# Pairing a minibinder with a universal stress protein

How do you hold on to a surface that mixes exposed backbone, greasy side chains and charges of both signs? That is the problem at this site on a universal stress protein. A strand offers hydrogen bonds that demand precise geometry, nearby leucines offer nonpolar surface, and any charge that gets buried needs a partner to replace the water it loses.

We approach it with a series of variants of a 91-residue minibinder. Every structure and outcome here comes from computational prediction, with nothing measured at the bench.

Here is the target: MFKSIVVGTDGSDTAAQAVRQAVDLARAVGAKIELVSAYEPVPAQRLAEERRQAPEDLQWAINPREDVEATLQEAAAVASEAGVSAETYARQGDPADAILDVAEEQEADLIVVGNKGMTGAKRFLLGSVPNKVSHHAPCSVLIIRTT

And here is the starting binder: DNSPRFPIISELNFELGIVEIFIEARNSKGETDTKDIVFPISELSEEKIKEVLKEAGKFLKKVMGGSEEGKKAYVLIEAILYIYLKKVENQ

Predicted starting complex, target first:
Amino acid sequence: MFKSIVVGTDGSDTAAQAVRQAVDLARAVGAKIELVSAYEPVPAQRLAEERRQAPEDLQWAINPREDVEATLQEAAAVASEAGVSAETYARQGDPADAILDVAEEQEADLIVVGNKGMTGAKRFLLGSVPNKVSHHAPCSVLIIRTT
Amino acid sequence: DNSPRFPIISELNFELGIVEIFIEARNSKGETDTKDIVFPISELSEEKIKEVLKEAGKFLKKVMGGSEEGKKAYVLIEAILYIYLKKVENQ
């Protein structure tokens, strides 16, 4: 019934919890996972200047593509440890658009995104990425509230 | 194009002691139907899951008919509830 599940991650604790739950779900339904993360472009002049001046322990913070690749590798390791097949997609640009584009390209059955858990009237308040994804998705969307 | 497409929001909240399955069905006109199923974590069991799935299934059939998306939503809710049960049993 489910063959391909797209999961968006930005490396936050909320996203990491969403990835773990999505992997459990993929294992339960026999689907593979498509892991998506996006990075914003940094002007070339500013990036070069910050690399020359940055302490060694902060250099990862000024290379957004490399940061995204590390996030995706961590998420792929979670899938591998659970025995779930996963592929990773690093995209430049808006995170919601990246998630939607991969979902369309891979003909995903489901998109999974995290949203910080809330109670009462705020439980329907979505961040910008989950909100845009849920309104434009080519398939069903699962929003995982993390607490 | 008249088939609803919607998020399914679920939450297991240990601090509040609840499980919540919230379903929103939205049609192409922007009209929504919602179902909110909430119960104490202490009631989570295979019997309770069957009760919740019966309630969710009636809602999905009502708002989505026998559509493939409705069937997928049902299977998704079932999988989520069993994942939650396993987490509770491992504590």

At the outset, the binder's first strand pairs with the backbone of target Val141, Ile143 and Arg145. Its second and third strands bring acidic residues to target Arg123, and its second helix covers target Phe2, Leu25, Leu110 and Leu142. Each round mutates the best binder so far, which we call the baseline, and is judged against it.

## Round 1: Asn13Asp/Leu16Pro

With Asn13Asp/Leu16Pro, predicted affinity is essentially unchanged. Asn13, on the binder's first strand, only grazes target Thr147, and aspartate finds no lasting partner. Loop position 16 has no steady contact as leucine or proline, so little seems to be at stake. We keep the starting design.

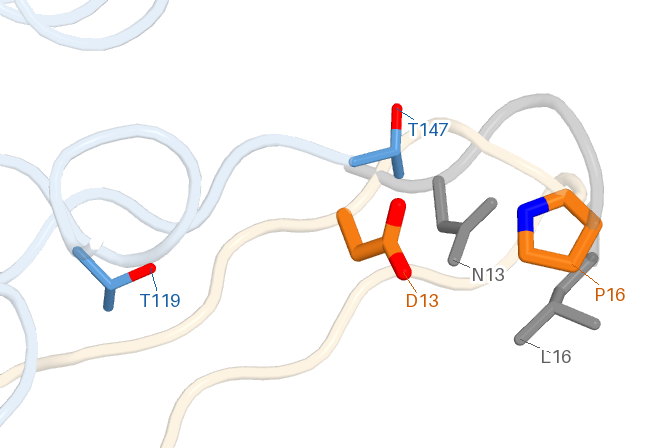
Asn13Asp/Leu16Pro, with old side chains in gray, new ones in orange, and target Thr119 and Thr147 in blue. Dashes in these pictures mark polar contacts in a single prediction; some don't hold up in repeat predictions, and the text doesn't count them.

## Round 2: Ile83Val

Ile83Val is expected to help. On the second helix, isoleucine rests against target Asp24 and Leu25, while the shorter valine reaches only Asp24. Binder Ile80 also loses touch with target Leu142, so the contacts do not explain the gain. Val83 joins the baseline.

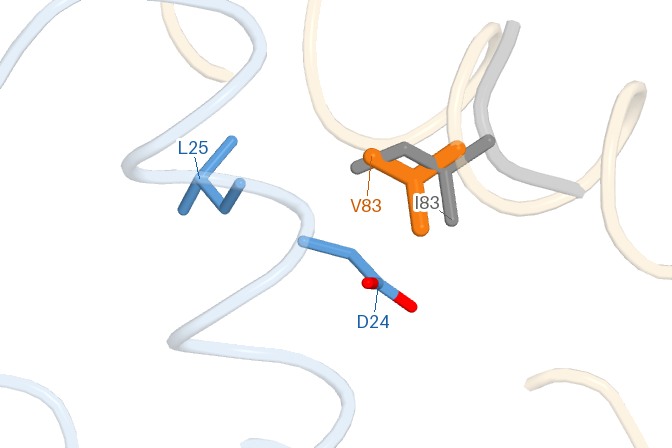
Ile83Val beside target Asp24 and Leu25.

## Round 3: Ile8Glu/Ser10Val

Ile8Glu/Ser10Val ranks far lower. In the baseline, these first-strand residues hydrogen-bond to the backbone of target Val141, Ile143 and Arg145. Their replacements still touch that strand, but those bonds disappear and the binder shifts. A charge near nonpolar side chains could be responsible, as could crowding by valine, and we keep neither.

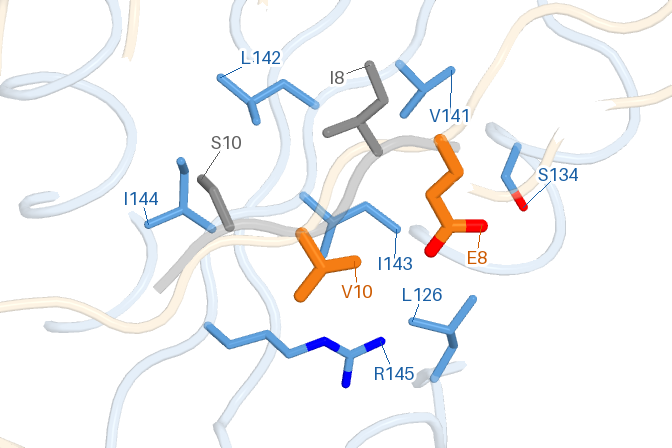
Ile8Glu/Ser10Val along the target strand from Val141 to Arg145.

## Round 4: Asn13Gln/Phe14Pro

Predicted affinity increases with Asn13Gln/Phe14Pro. Where binder Asn13 meets target Thr147, Gln13 lies against target Ile144 and bonds backbone to backbone with Arg145. Loop position 14 has no steady contact before or after.

The binder also repositions, bringing its Pro4 to target His135 and its Phe6 to target Pro138 and Cys139. Glutamine's reach or proline's stiffness may favor this arrangement, but we cannot separate them. Both are carried forward.

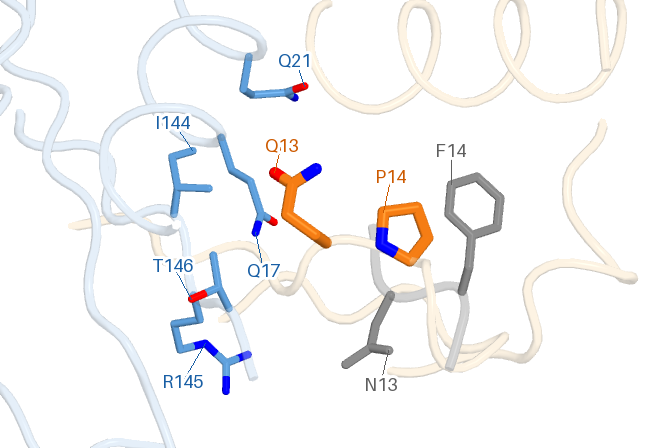
Asn13Gln/Phe14Pro near target Ile144, Arg145 and Thr146, with the old binder laid onto the new pose.

## Round 5: Glu11Arg

Glu11Arg is expected to hurt badly. On the first strand, glutamate hydrogen-bonds to target Gln21, nestles against Leu142 and Ile144, and pairs with the target backbone. Arginine instead reaches to target Arg123 and lies close to the positive Arg145, as the binder changes position. Lost pairing and charge repulsion probably both contribute, and Glu11 stays.

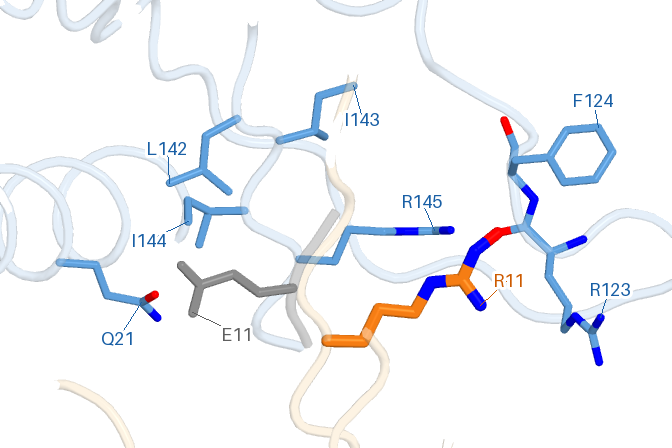
Glu11Arg among target Gln21, Arg123, Ile144 and Arg145.

## Round 6: Ile9Val/Lys72Met

The Ile9Val/Lys72Met variant ranks lower. Binder Val9 preserves the backbone bonds to target Val141 and Ile143 and the contact with Leu142. On the second helix, Met72 still touches target Met1 and Phe2, but cannot form lysine's salt bridge with Asp109. That loss is a plausible cause, though it is not tested alone. The baseline stands.

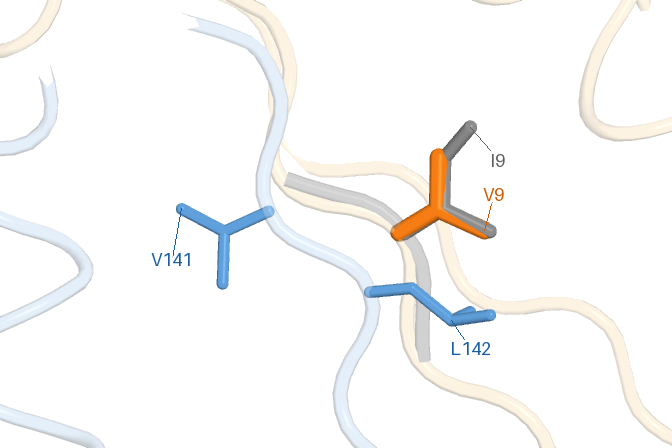
Ile9Val next to target Val141 and Leu142.

## Round 7: Ile9Tyr/Leu76Val

With Ile9Tyr/Leu76Val, predicted affinity decreases sharply. Binder position 9 gives up its backbone bonds, and the tyrosine leans on target Ile143 and Arg145 in a shifted complex. On the second helix, Val76 retains target Phe2 and Leu142 but loses Leu110. Extra bulk on the strand, thinner packing under the helix, or both could explain it. Both mutations are dropped.

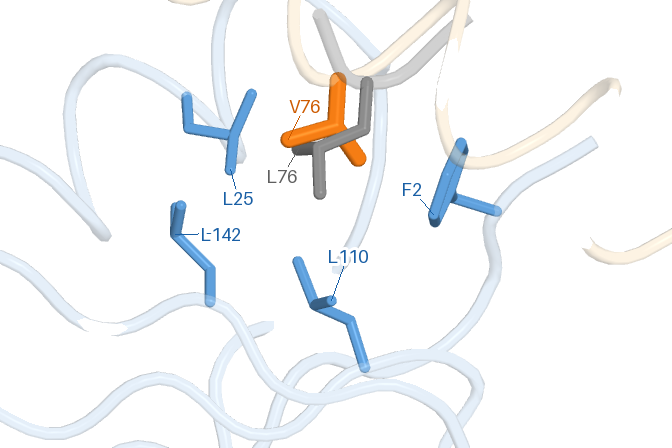
Leu76Val facing target Phe2, Leu25, Leu110 and Leu142.

## Round 8: Phe6Trp/Glu11Gly

Phe6Trp/Glu11Gly ranks much lower than the baseline. Early in the first strand, tryptophan stays against target Pro138 and Cys139 and adds a hydrogen bond to the Pro138 backbone. Binder Gly11 keeps its backbone pairing but has no side chain to offer target Gln21, Leu142 or Ile144. Glycine also tends to destabilize strands, so it is the likelier culprit, although we cannot clear tryptophan. Neither is kept.

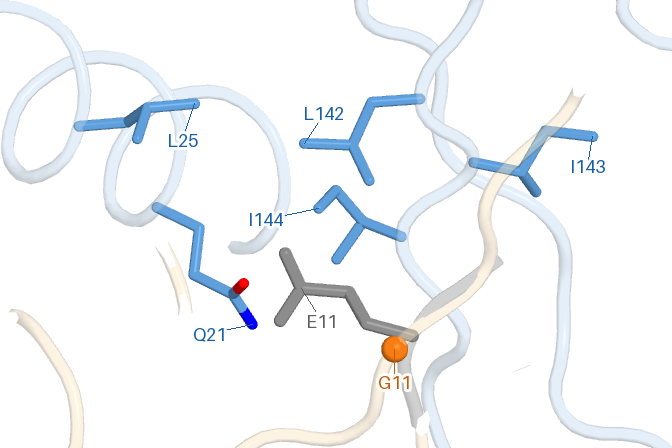
Glu11Gly with target Gln21, Leu142, Ile143 and Ile144.

## Round 9: Glu20Lys/Lys87Met

Glu20Lys/Lys87Met ranks about level. The charge reversal on the second strand removes salt bridges to target Arg123 and Arg145. On the second helix, methionine gives up lysine's hydrogen bond to target Gln21 and its salt bridge with Asp24. Why so little effect? Perhaps water competes well for these polar groups, making their pairing worth little. We stay with the baseline.

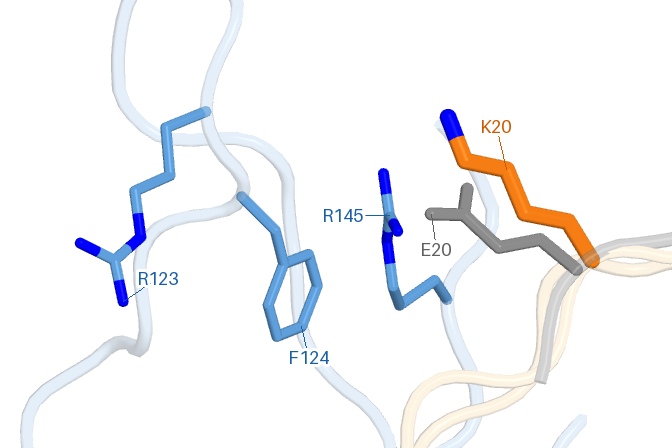
Glu20Lys near target Arg123, Phe124 and Arg145.

## Round 10: Phe22Val

Phe22Val is expected to make little difference. The second-strand phenylalanine lies against target Phe124, whereas valine merely brushes target Arg145. This aromatic contact appears dispensable, but removing it brings no advantage, so Phe22 remains in the binder.

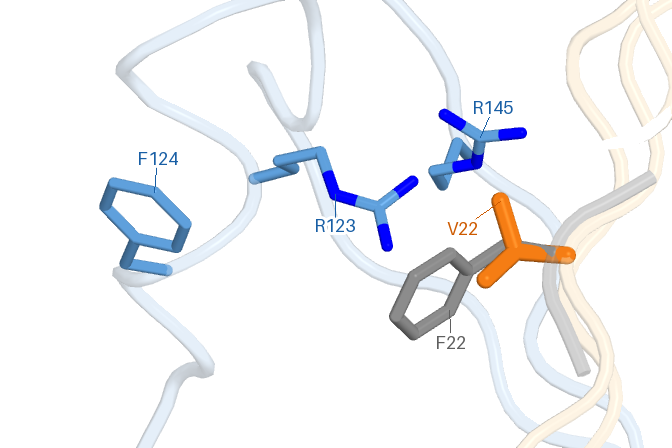
Phe22Val alongside target Arg123, Phe124 and Arg145.

## Round 11: Asn2Tyr

Predicted affinity decreases with Asn2Tyr. In the binder's opening loop, Asn2 uses its backbone to hydrogen-bond with target His135. Tyrosine makes no lasting contact, and binder Pro4 leaves that histidine too. The larger ring may change how this tail lies, and we keep asparagine.

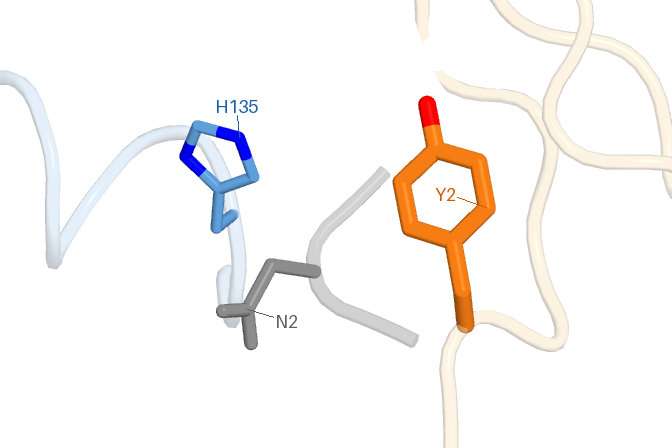
Asn2Tyr and target His135, with the old binder laid onto the new pose.

## Round 12: Val75Trp

Val75Trp is expected to hurt considerably. Valine, on the second helix, fits against target Met1 and Phe2. Tryptophan touches only Met1, and binder Lys72 loses contact with both. The likely lesson is that a large ring can prop a helix away from the surface it covers. Val75 stays.

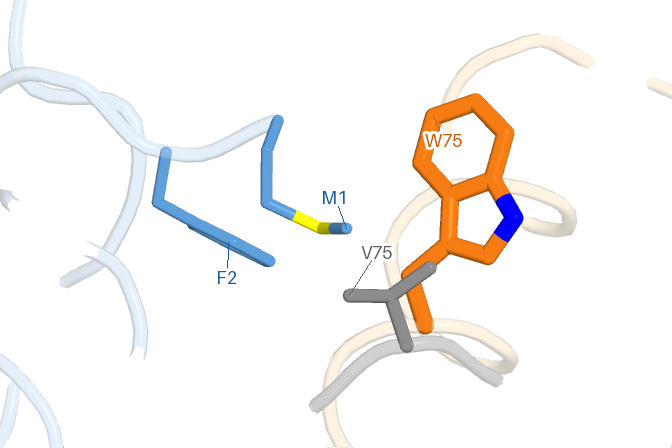
Val75Trp beside target Met1 and Phe2.

## Round 13: Leu12Ala

Leu12Ala ranks lower. On the first strand, leucine lies along target Arg145, which alanine can hardly reach. Remember that arginine has a hydrocarbon stem beneath its charged tip, so a nonpolar neighbor can be useful. Losing that cover may account for the decline, and we retain leucine.

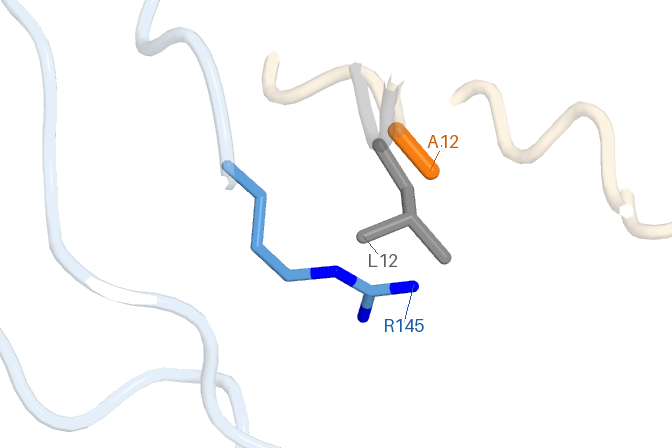
Leu12Ala next to target Arg145.

## Round 14: Ser10Trp

With Ser10Trp, predicted affinity decreases steeply. Serine sits against target Arg145, while tryptophan reaches target Phe124, Leu126 and Ile143. That sounds like attractive packing, but binder Glu11 loses its hydrogen bond to target Gln21, and binder Pro4 leaves target His135. Fitting the ring in seems to disturb the surrounding interface, so serine stays.

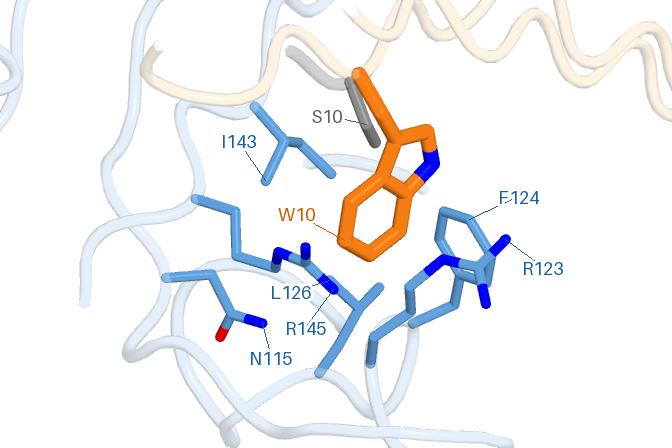
Ser10Trp among target Phe124, Leu126, Ile143 and Arg145.

## Round 15: Ser10Val/Glu15Ser

Ser10Val/Glu15Ser is expected to hurt a great deal. Valine trades serine's contact with target Arg145 for a glancing one with Ile143, and the bond from binder Glu11 to target Gln21 again disappears. Binder loop position 15 goes from no steady contact to skimming target Thr147. Suspicion falls mainly on valine, without proof, and neither mutation is kept.

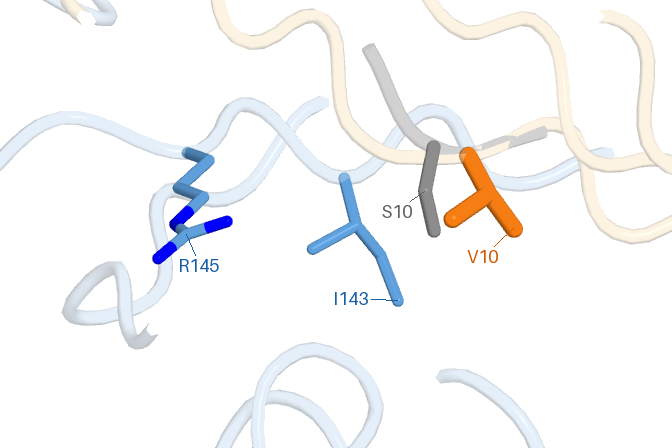
Ser10Val with target Ile143 and Arg145.

## Round 16: Glu11Tyr/Glu15His

The Glu11Tyr/Glu15His design ranks lower. Tyrosine maintains the backbone pairing but loses glutamate's contacts with target Gln21, Leu142 and Ile144, while histidine only grazes target Thr147. Arginine and glycine lose those contacts as well, which suggests that the glutamate side chain matters in this arrangement. The baseline holds.

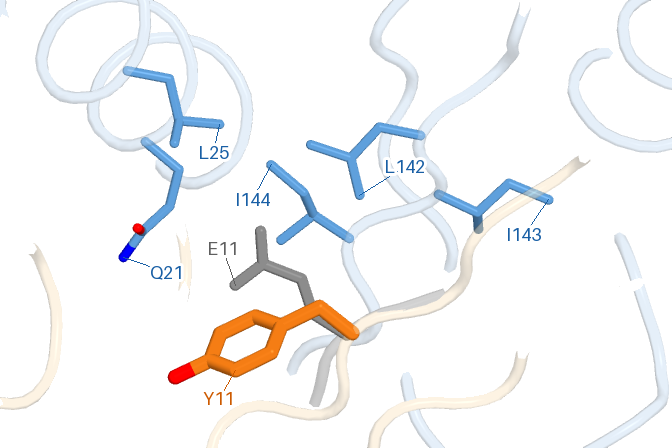
Glu11Tyr near target Gln21, Leu25, Leu142 and Ile144.

## Round 17: Glu15Lys

Glu15Lys leaves predicted affinity about where it is. Glutamate has no steady partner, and lysine makes only faint contact with target Thr147. We do not adopt it, but tolerance of a charge reversal hints that binder position 15 contributes little to the declines in the previous two rounds.

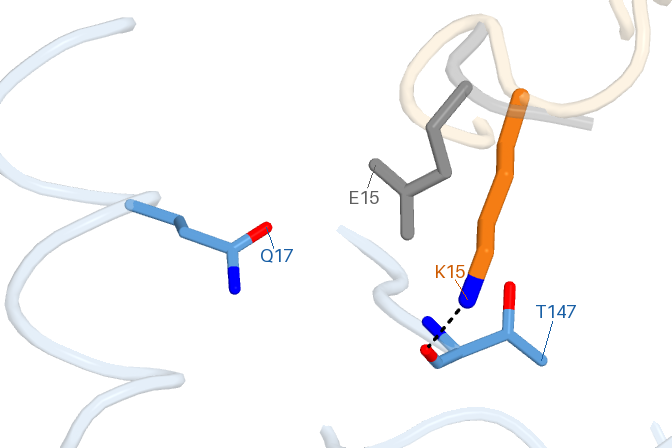
Glu15Lys with target Gln17 and Thr147.

## Round 18: Ser10Tyr/Glu15Gln

Ser10Tyr/Glu15Gln ranks far lower. Tyrosine keeps serine's contact with target Arg145 and adds Leu126 and Ile143, while glutamine just brushes target Thr147. Meanwhile, binder Pro4, Gln13 and Glu20 lose packing against target His135, Ile144 and Arg123, respectively. Every replacement tried for binder Ser10 is larger and more hydrophobic, so limited room is a reasonable inference. We discard the pair.

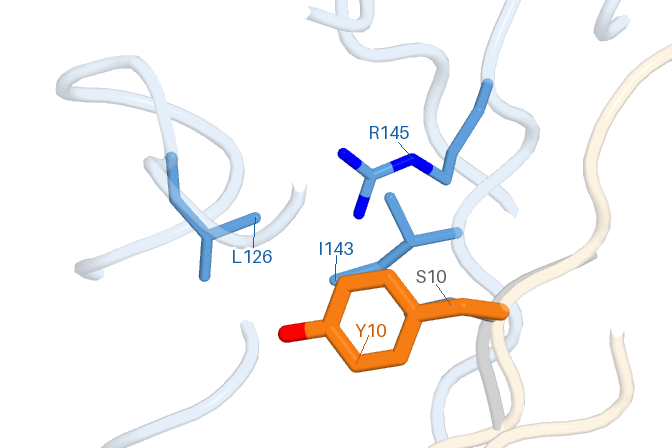
Ser10Tyr facing target Leu126, Ile143 and Arg145.

## Round 19: Pro7Ile

With Pro7Ile, predicted affinity increases. Proline makes a backbone bond with target Val141, whereas isoleucine rests against target Ser134. The binder shifts, so that its Arg5 bonds to the backbone of target Ala137, and its Phe6 moves from target Pro138 and Cys139 to Leu110 and Ser140. Isoleucine suits an extended strand better than proline does, which may allow this rearrangement. Ile7 enters the baseline.

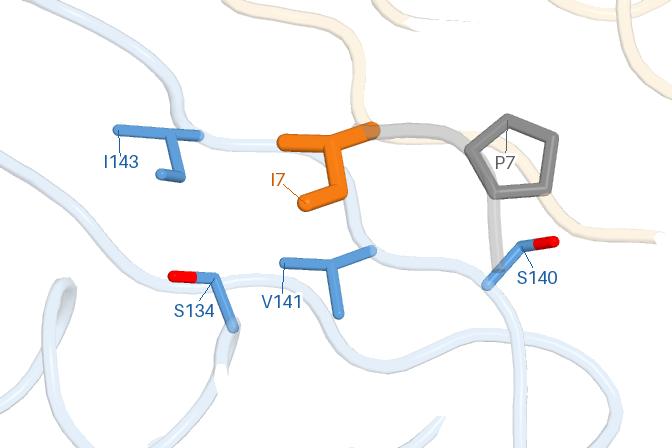
Pro7Ile among target Ser134, Ser140, Val141 and Ile143.

## Pro7Ile/Asn13Gln/Phe14Pro/Ile83Val

The best design of the series carries Pro7Ile/Asn13Gln/Phe14Pro/Ile83Val. It ranks far higher than the start, and its interface is predicted with confidence.

Its sequence is: DNSPRFIIISELQPELGIVEIFIEARNSKGETDTKDIVFPISELSEEKIKEVLKEAGKFLKKVMGGSEEGKKAYVLIEAILYVYLKKVENQ

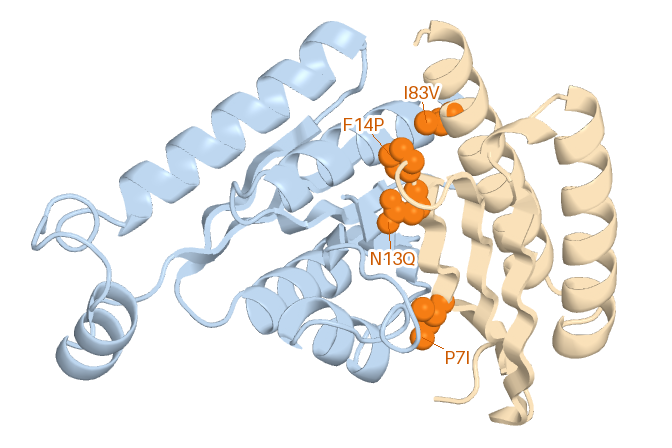
The whole final complex, with the target in pale blue, the binder in pale orange, and side chains that differ from the start as orange spheres.

So what does this target want? The predictions favor a binder strand that pairs with target Val141, Ile143 and Arg145, here through binder Phe6, Ile8 and Ser10. Along that strand they favor isoleucine at position 7, a small serine at 10 and leucine over alanine at 12, followed by Gln13 and Pro14 as a pair. At 11 they favor glutamate, which bonds to target Gln21 in one arrangement and forms a salt bridge with target Arg145 in the final one.

On the binder's second helix, the favored design uses moderately sized nonpolar side chains: Leu76 against target Phe2, Leu110 and Leu142, Ile80 against target Leu25 and Leu142, and Val83 against target Asp24 and Leu25. Binder Lys72 supplies a positive partner for target Asp109, although it and Leu76 are only tested in double mutants.

Binder positions 15, 20, 22 and 87 appear more forgiving, at least before the shift that comes with Pro7Ile. What the predictions warn against most clearly is a bulky ring at 10 or 75 and a positive charge at 11, with a milder penalty for tyrosine at 2. They favor side chains that fit while leaving the strand pairing and its neighboring contacts intact.